# Minibinder mutations against a Cajanus cajan ribonuclease H protein

The target is a ribonuclease H protein of the At1g65750 family from Cajanus cajan, possibly a single domain of it.

Target sequence: MSSLFRTLWGPQERVARQEHHVTCLQASQGQVTVHVDGSALGSPGPAGYGGLCRDNFGRWLMGFYGDAGVGDNLKAELLAILHGMKLAWRANFRNILCVSDSLLAVNLVLGPLDVLHKYAPIIAHIKELLQQSWSVCVCHSLR

Starting binder: NKKVSASLKIGKYKLKISSAKKMSKDEKKRFIEILKKLLGVDDDDDEIELDDVFSEDDGVLYFIFEDDN

This is the structural model for those sequences.
Amino acid sequence: MSSLFRTLWGPQERVARQEHHVTCLQASQGQVTVHVDGSALGSPGPAGYGGLCRDNFGRWLMGFYGDAGVGDNLKAELLAILHGMKLAWRANFRNILCVSDSLLAVNLVLGPLDVLHKYAPIIAHIKELLQQSWSVCVCHSLR
Amino acid sequence: NKKVSASLKIGKYKLKISSAKKMSKDEKKRFIEILKKLLGVDDDDDEIELDDVFSEDDGVLYFIFEDDN
Repeated sequence: MSSLFRTLWGPQERVARQEHHVTCLQASQGQVTVHVDGSALGSPGPAGYGGLCRDNFGRWLMGFYGDAGVGDNLKAELLAILHGMKLAWRANFRNILCVSDSLLAVNLVLGPLDVLHKYAPIIAHIKELLQQSWSVCVCHSLR
Repeated sequence: NKKVSASLKIGKYKLKISSAKKMSKDEKKRFIEILKKLLGVDDDDDEIELDDVFSEDDGVLYFIFEDDN
């Protein structure tokens, strides 16, 4: 990690007090792309999730991997989105495009919450993160 | 408290990994498969050395890409 790259941690700002309706933005200058993926061996089976952050110059910055326990691909994909957004927030990235290759997971995140869905708690947590003070979009990639 | 640093080389990329817990053989395999997919690496020649890769707090492993300098 280059210390030259960033000394982002200025004094505590009061801007963190705001809650904004987050809208999906086009890729722009300074946007960090979070590419997420999850997979399971079976339905259900052992599952894992991970993701990588990429800057707007195409450089890979950082990433994560976690054990999803026993579950299906959808659980792993949803956890990948959740933890990708958590990492981005912790890293102080505030202009984010989260990219998943799971159309089902993206549709669940962007659509209305079905409180009876078996993964409703994970989906609800992702939706709470979408409401934080940042510019974040979740989209589907064909890959 | 204790810093754990591990290195991973996959394709042309080098990663610096910060973790506190050993991964099982199956966890390493899933980690590497996901990482290869996201990076677009499908070279079977890659050597994977993960002796010091761990996750401690929430079971999530974090890593940073190195610029090789």

All structures and effects on binding described here are computed predictions, not measurements.

## The binder's fourth strand and its neighbours

Round 1 tests p.Ile64Leu/p.Phe65Ser in the binder's fourth strand. Ile64 only grazes the target, whereas Phe65 rests against target Leu52, Trp60, Leu61 and Met62. The result is a large predicted loss. Leu64 reaches target Met62, but Ser65 keeps only the Trp60 contact and a backbone hydrogen bond to Leu61. A small polar side chain probably leaves this hydrophobic patch poorly covered.

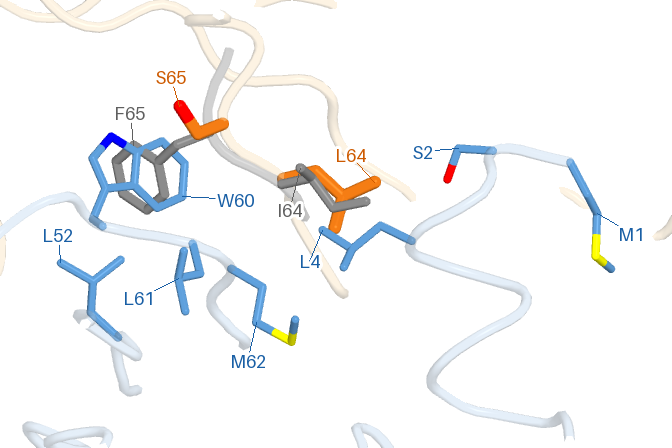
The p.Ile64Leu/p.Phe65Ser site with target Leu52, Trp60, Leu61 and Met62, showing old side chains in gray, new ones in orange and target residues in blue. Here and below, any dashes link polar atoms that lie close in one sampled model; the text follows the consensus of the predictions, so the two can differ.

Round 2 returns to the starting design with p.Arg30Tyr/p.Phe65Ile, changing the same phenylalanine and a helix arginine that touches target Ala47 and hydrogen-bonds to target Tyr65. A predicted loss follows. Tyr30 bonds to the target's Pro46 backbone instead, and Ile65 keeps the phenylalanine's partners. Binder Leu35 loses target Leu52, as in round 1, so Phe65 may also help seat the helix.

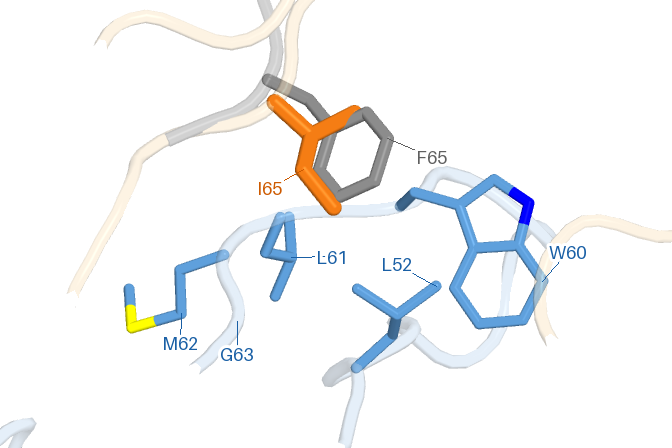
Mutation p.Phe65Ile beside target Leu52, Trp60, Leu61 and Met62.

Round 3 makes p.Glu27Tyr/p.Val60Asp/p.Tyr62Arg/p.Phe63Tyr. Glu27 lies near the like-charged target Asp67, and Val60 touches target Phe64 and His83. Tyr62 meets target Phe64, Leu87 and Arg90, while Phe63 covers target Leu52, Gly63 and Phe64. The predicted loss is large, and the binder cannot be placed reliably. Putting charges against a largely hydrophobic surface, including an arginine near target Arg90, is a plausible cause.

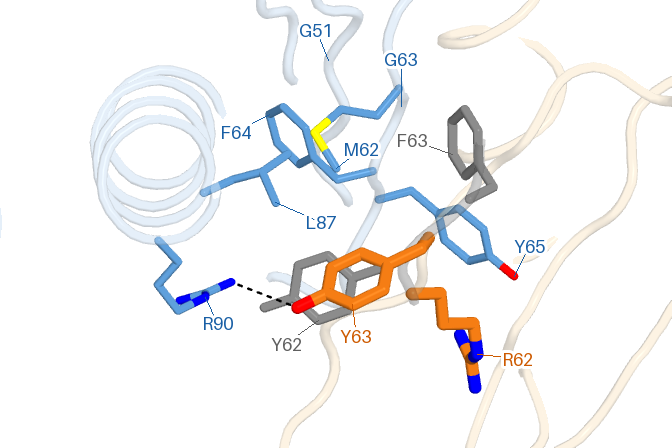
Mutations p.Tyr62Arg/p.Phe63Tyr with target Gly63, Phe64, Leu87 and Arg90.

In round 4, p.Val60Ile/p.Ile64Glu alters the valine against target Phe64 and His83 and the isoleucine that skims target Leu61 and Met62. The pair gives a predicted gain, and this design becomes the parent for further mutation. Both positions keep their partners, and binder Leu38 adds target Val36. Isoleucine may fill its site better while glutamate suits a position mostly clear of the target, but their effects are not separated.

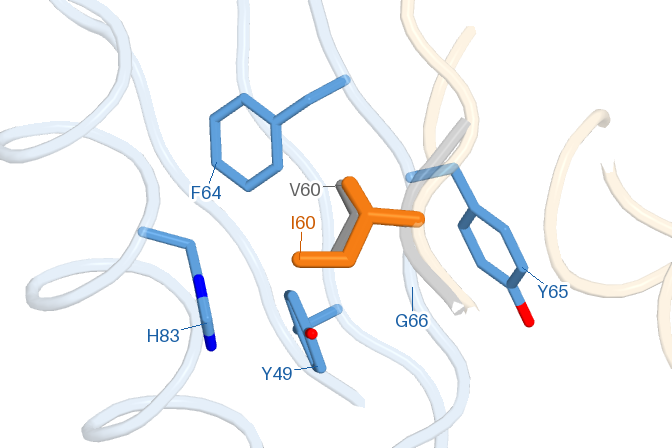
Mutation p.Val60Ile next to target Phe64 and His83.

## The helix and the binder's outer surface

Round 5 introduces p.Phe31Tyr/p.Leu39Tyr in the helix, where Phe31 leans on target Tyr65 and Leu39 on target Leu52 and Trp60. A large loss is predicted, with no dependable binding arrangement. Both mutations bring hydroxyl groups to nonpolar contacts, and the ring at 39 may also fit poorly.

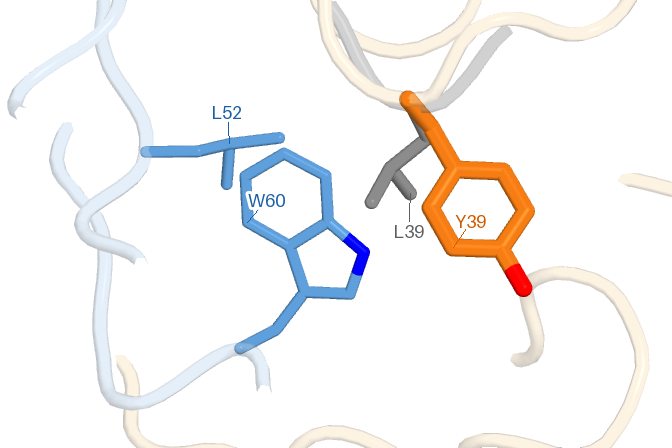
Mutation p.Leu39Tyr with target Leu52 and Trp60.

Round 6, p.Ala6Gly/p.Asp43Ser, changes a first-strand residue and a loop residue, neither in lasting contact with the target. It yields a predicted gain and is carried forward. The new residues also stay clear of the target, so contacts do not explain the result.

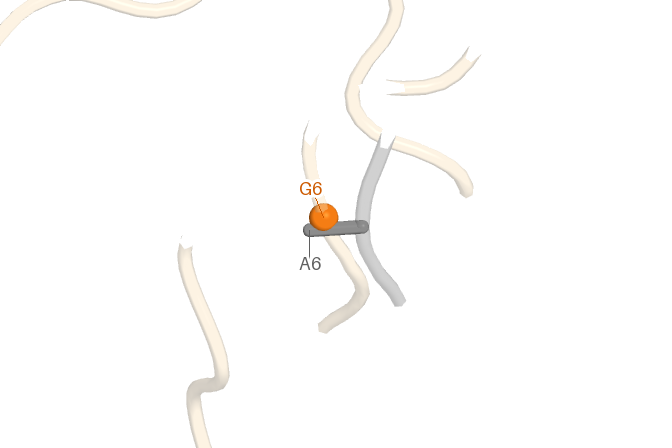
Mutation p.Ala6Gly, with no target residue near enough to draw.

Round 7 applies p.Ser5Val/p.Lys28Ile to first-strand and helix positions outside the interface. The predicted gain makes this design the new parent. No target contact appears. Valine generally suits strands, so an effect on the binder's own fold is possible, though unproven.

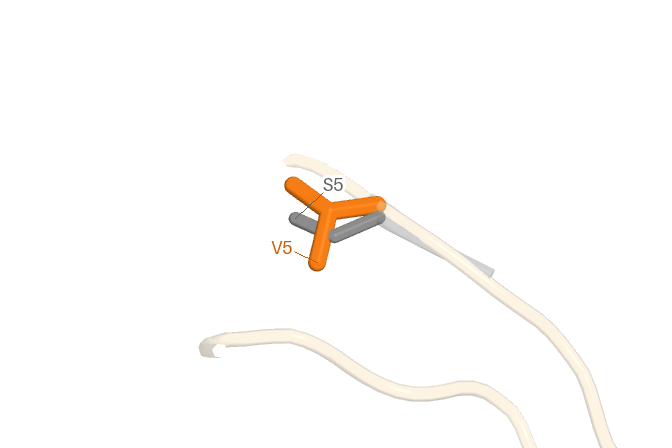
Mutation p.Ser5Val, with no target residue within drawing range.

## Around target Tyr65 and away from the interface

Round 8 combines p.Met23Asp/p.Glu27Phe/p.Arg30Leu/p.Phe65Trp. Met23 and Arg30 both touch target Tyr65, Glu27 neighbours target Asp67, and Phe65 occupies the patch at target Leu52 and Trp60. Together they cause a large predicted loss. Phe27 and Leu30 both contact target Tyr65, but Asp23 lets go of it. Trp65 retains the old partners while binder Tyr13 loses target Trp60. With serine and isoleucine also appearing in losses, position 65 may need phenylalanine's particular shape.

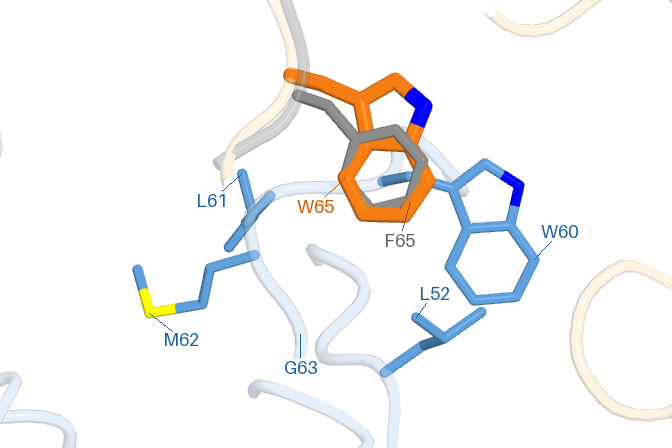
Mutation p.Phe65Trp among target Leu52, Trp60, Leu61 and Met62.

Round 9 tests p.Lys9Arg/p.Lys16Thr, at first- and second-strand positions with no persistent target contact. The prediction is essentially unchanged, and the parent stays. Neither replacement reaches the target, which is consistent with that outcome.

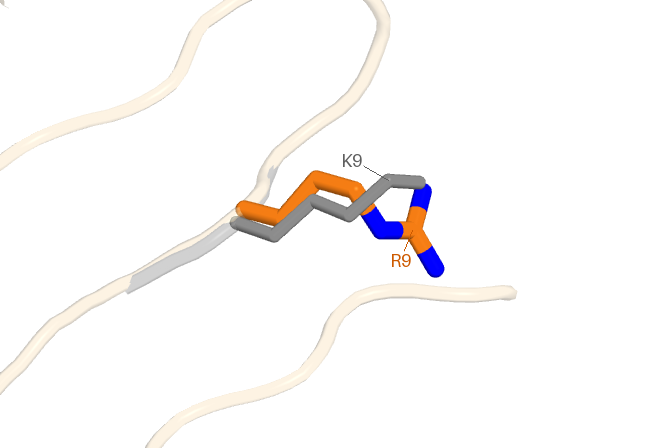
Mutation p.Lys9Arg, with no target residue close enough to show.

In round 10, p.Phe54Asp/p.Asp68Glu replaces two loop residues that lie off the interface. Neither a gain nor a loss is predicted, and the pair is not kept. Both acidic side chains remain away from the target, probably leaving the added charge little to act on.

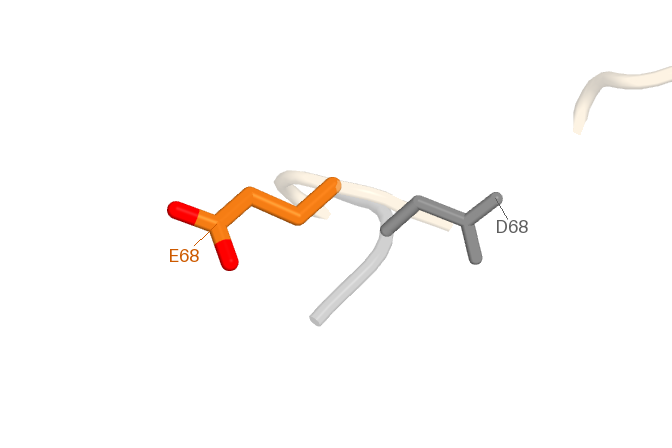
Mutation p.Asp68Glu, too far from any target residue for one to be drawn.

## The helix against the target's sheet

Round 11 makes p.Lys37Asn/p.Leu39Asn. Lys37 forms salt bridges with target Asp37 and Asp101, and Leu39 sits against target Leu52 and Trp60. The outcome is a large predicted loss. Asn37 hydrogen-bonds to target Asp37 and Asn39 to target Trp60, but these neutral bonds apparently cannot replace the charge pairing and hydrophobic cover.

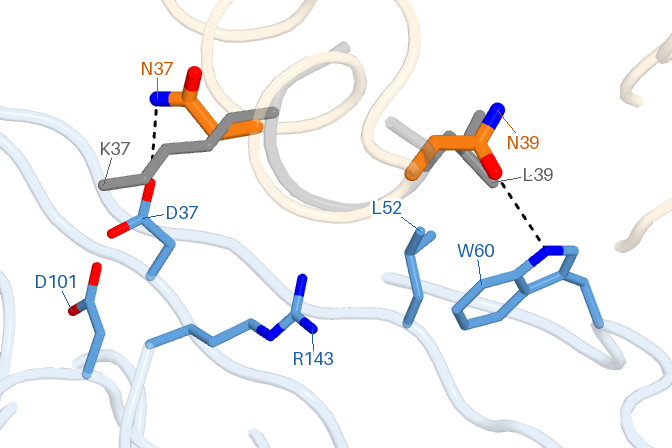
Mutations p.Lys37Asn/p.Leu39Asn with target Asp37, Asp101, Leu52 and Trp60.

Round 12 tests p.Ile34Leu/p.Leu38Ala/p.Phe63Tyr/p.Glu64His. Ile34 lies over target Tyr49, Gly50 and Tyr65, and Leu38 spans target His35 to Asp37, Gly51 and Leu52. Phe63 also covers target Leu52, while Glu64 is marginal. Again the predicted loss is large. Leu34 keeps only target Tyr65, and Ala38 hardly reaches the surface. Tyr63 gains a bond to the target's Gly51 backbone and His64 touches target Met62, but the helix's lost packing probably outweighs both.

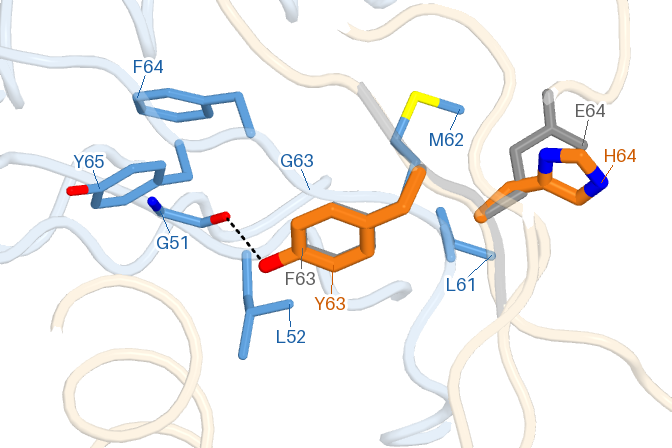
Mutations p.Phe63Tyr/p.Glu64His near target Gly51, Leu52, Met62 and Phe64.

Round 13, p.Arg30Gln/p.Phe31Trp, changes two residues touching target Tyr65, with Arg30 also reaching target Pro46 and Ala47. Predicted binding holds level, so the parent is retained. Gln30 hydrogen-bonds to target Ser39, Gly48 and Tyr65, and Trp31 stays on Tyr65. Elsewhere, binder Leu38 loses target Val36 and binder Ile60 loses target Phe64, which may offset the new bonds.

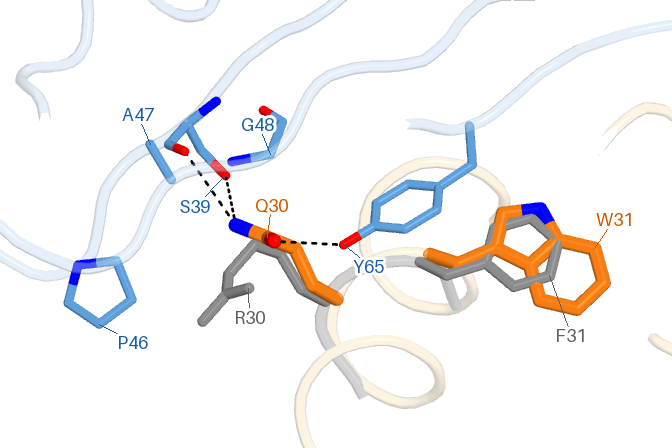
Mutations p.Arg30Gln/p.Phe31Trp with target Ser39, Gly48 and Tyr65.

Round 14 pairs p.Lys21Arg/p.Leu39His, altering a loop lysine that brushes target Asp67 and the leucine on target Leu52 and Trp60. This brings a large predicted loss. Arg21 remains peripheral. His39 keeps both partners and hydrogen-bonds to target Trp60, but binder Tyr13 loses that tryptophan. A polar ring at 39 is the likelier cause, in line with the tyrosine and asparagine results.

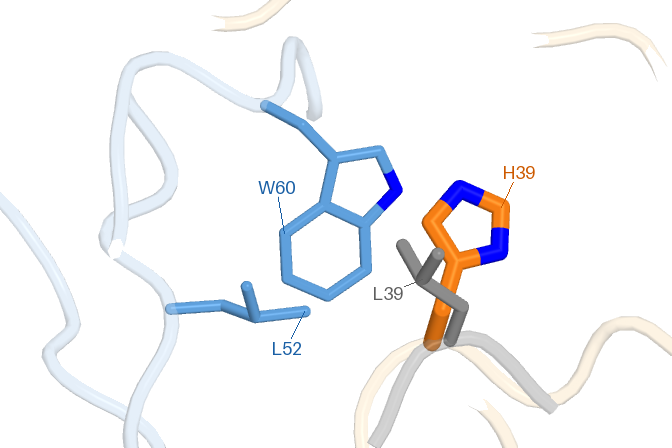
Mutation p.Leu39His against target Leu52 and Trp60.

Round 15 makes p.Arg30Gln/p.Ile34Ser/p.Leu39Met/p.Ile60Gln. Arg30 and Ile34 flank target Tyr65, Leu39 meets target Leu52 and Trp60, and Ile60 meets target Phe64 and His83. The set produces a predicted loss. Met39 preserves the leucine's contacts, but Gln30 now only skims the target and Ser34 loses target Tyr49 and Gly50. Gln60 trades target Phe64 for hydrogen bonds to Tyr49 and His83. Reduced hydrophobic packing at 34 and 60 is a likely contributor.

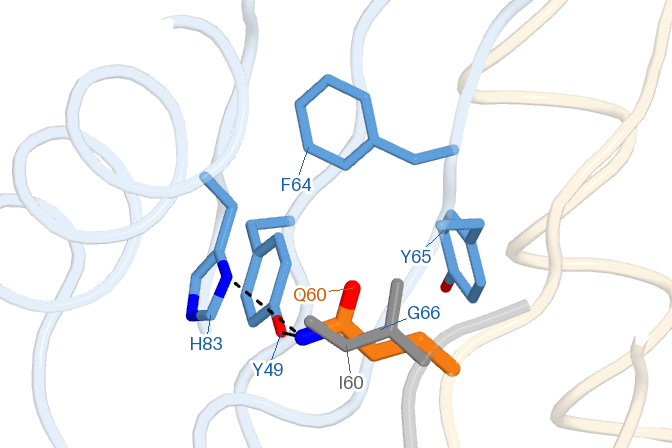
Mutation p.Ile60Gln with target Tyr49, Phe64 and His83.

## The binder's loops and strand pairing

Round 16 applies p.Val4Pro/p.Ser18Phe/p.Lys21Pro/p.Ser55Ala. Of these residues only Lys21 approaches the target, lightly touching its Asp67. A gain is predicted, and the design becomes the parent. None of the new residues makes a steady target contact. The prolines might stiffen their loops, but the contacts offer no explanation and no single mutation can be credited.

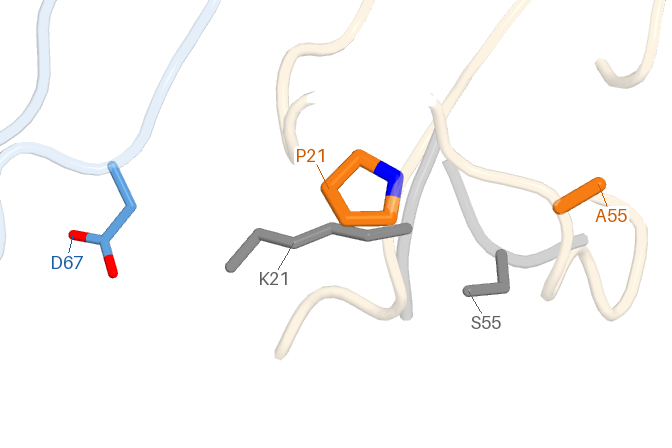
Mutations p.Lys21Pro/p.Ser55Ala, with target Asp67 drawn.

Round 17 tests p.Lys2Leu/p.Leu61His. Lys2 is off the interface, while Leu61 rests against target Tyr65 and pairs with its backbone. The design suffers a large predicted loss. Leu2 makes no contact and His61 keeps both interactions, although binder Tyr62 no longer lies against target Arg90. This small change hardly accounts for the outcome, and histidine may simply be too polar for the site.

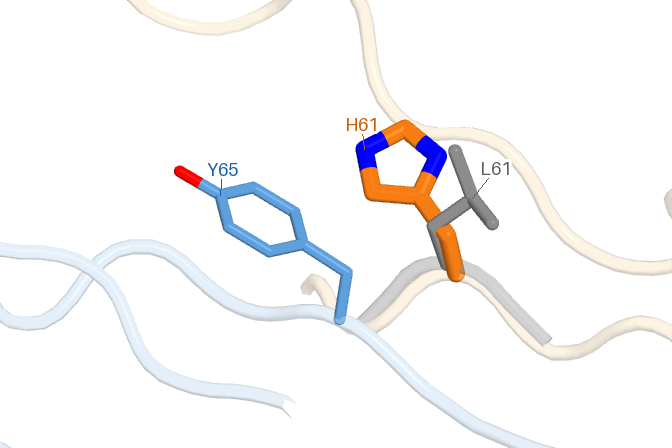
Mutation p.Leu61His beside target Tyr65.

Round 18 combines p.Met23Ile/p.Leu39Ala/p.Phe63His/p.Glu64Arg. Met23 touches target Tyr65, Leu39 and Phe63 share target Leu52, and Glu64 is marginal. Phe63 also pairs with the target's Gly63 backbone. A large predicted loss results. Ala39 keeps target Trp60 and bonds to target Arg54 through its own backbone, but loses Leu52. Ile23, His63 and Arg64 only graze the target, and the backbone pairing at 63 disappears. Weakening the hydrophobic centre probably shifts the binder.

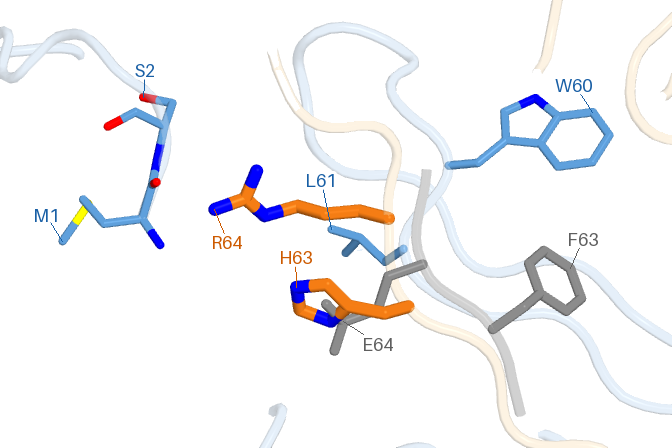
Mutations p.Phe63His/p.Glu64Arg near target Met1, Ser2, Trp60 and Leu61, with the old binder overlaid on the new pose.

## What the target favors

The best design is that of round 16, which carries the mutations of rounds 4, 6, 7 and 16. It shows a large predicted gain over the start and a confidently modelled interface.

Final binder: NKKPVGSLKIGKYKLKIFSAPKMSKDEIKRFIEILKKLLGVDSDDDEIELDDVFAEDDGILYFEFEDDN

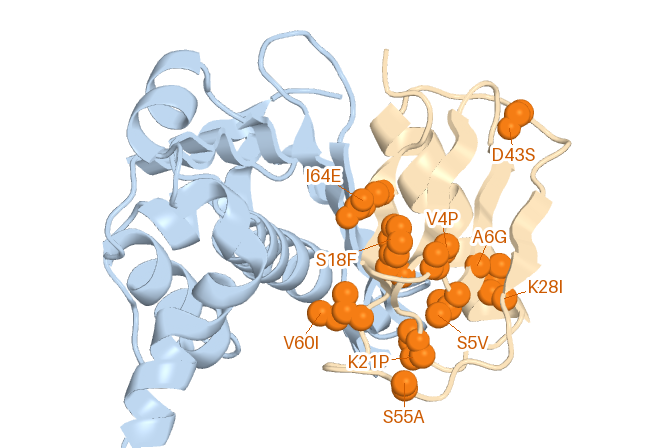
The whole final complex, with the target pale blue, the binder pale orange and side chains that differ from the start as orange spheres.

The predictions favor a binder strand whose positions 61, 63 and 65 pair with the backbone of target Tyr65, Gly63 and Leu61. They favor leucine at binder position 61 and phenylalanine at 63 and 65, with Ile60 and Tyr62 covering the target's Phe64, His83 and Leu87 region.

On the binder's helix, the preferred side chains are aliphatic: Ile34 over target Tyr49, with Leu35, Leu38 and Leu39 around target Leu52. An aromatic residue at 31 meets target Tyr65, and binder Tyr13 helps cover target Trp60. Complementary charges border this core, pairing binder Lys37 with target Asp37 and Asp101, and binder Asp58 with target Arg90.

The predictions argue against shrinking the hydrophobic side chains or making them polar, even for a new hydrogen bond, and against replacing binder Phe65. Because every round changes several residues, these preferences are inferred from combinations. The predicted gains come from keeping the core intact, slightly enlarging the hydrophobic residue at 60 and changing positions with little or no target contact.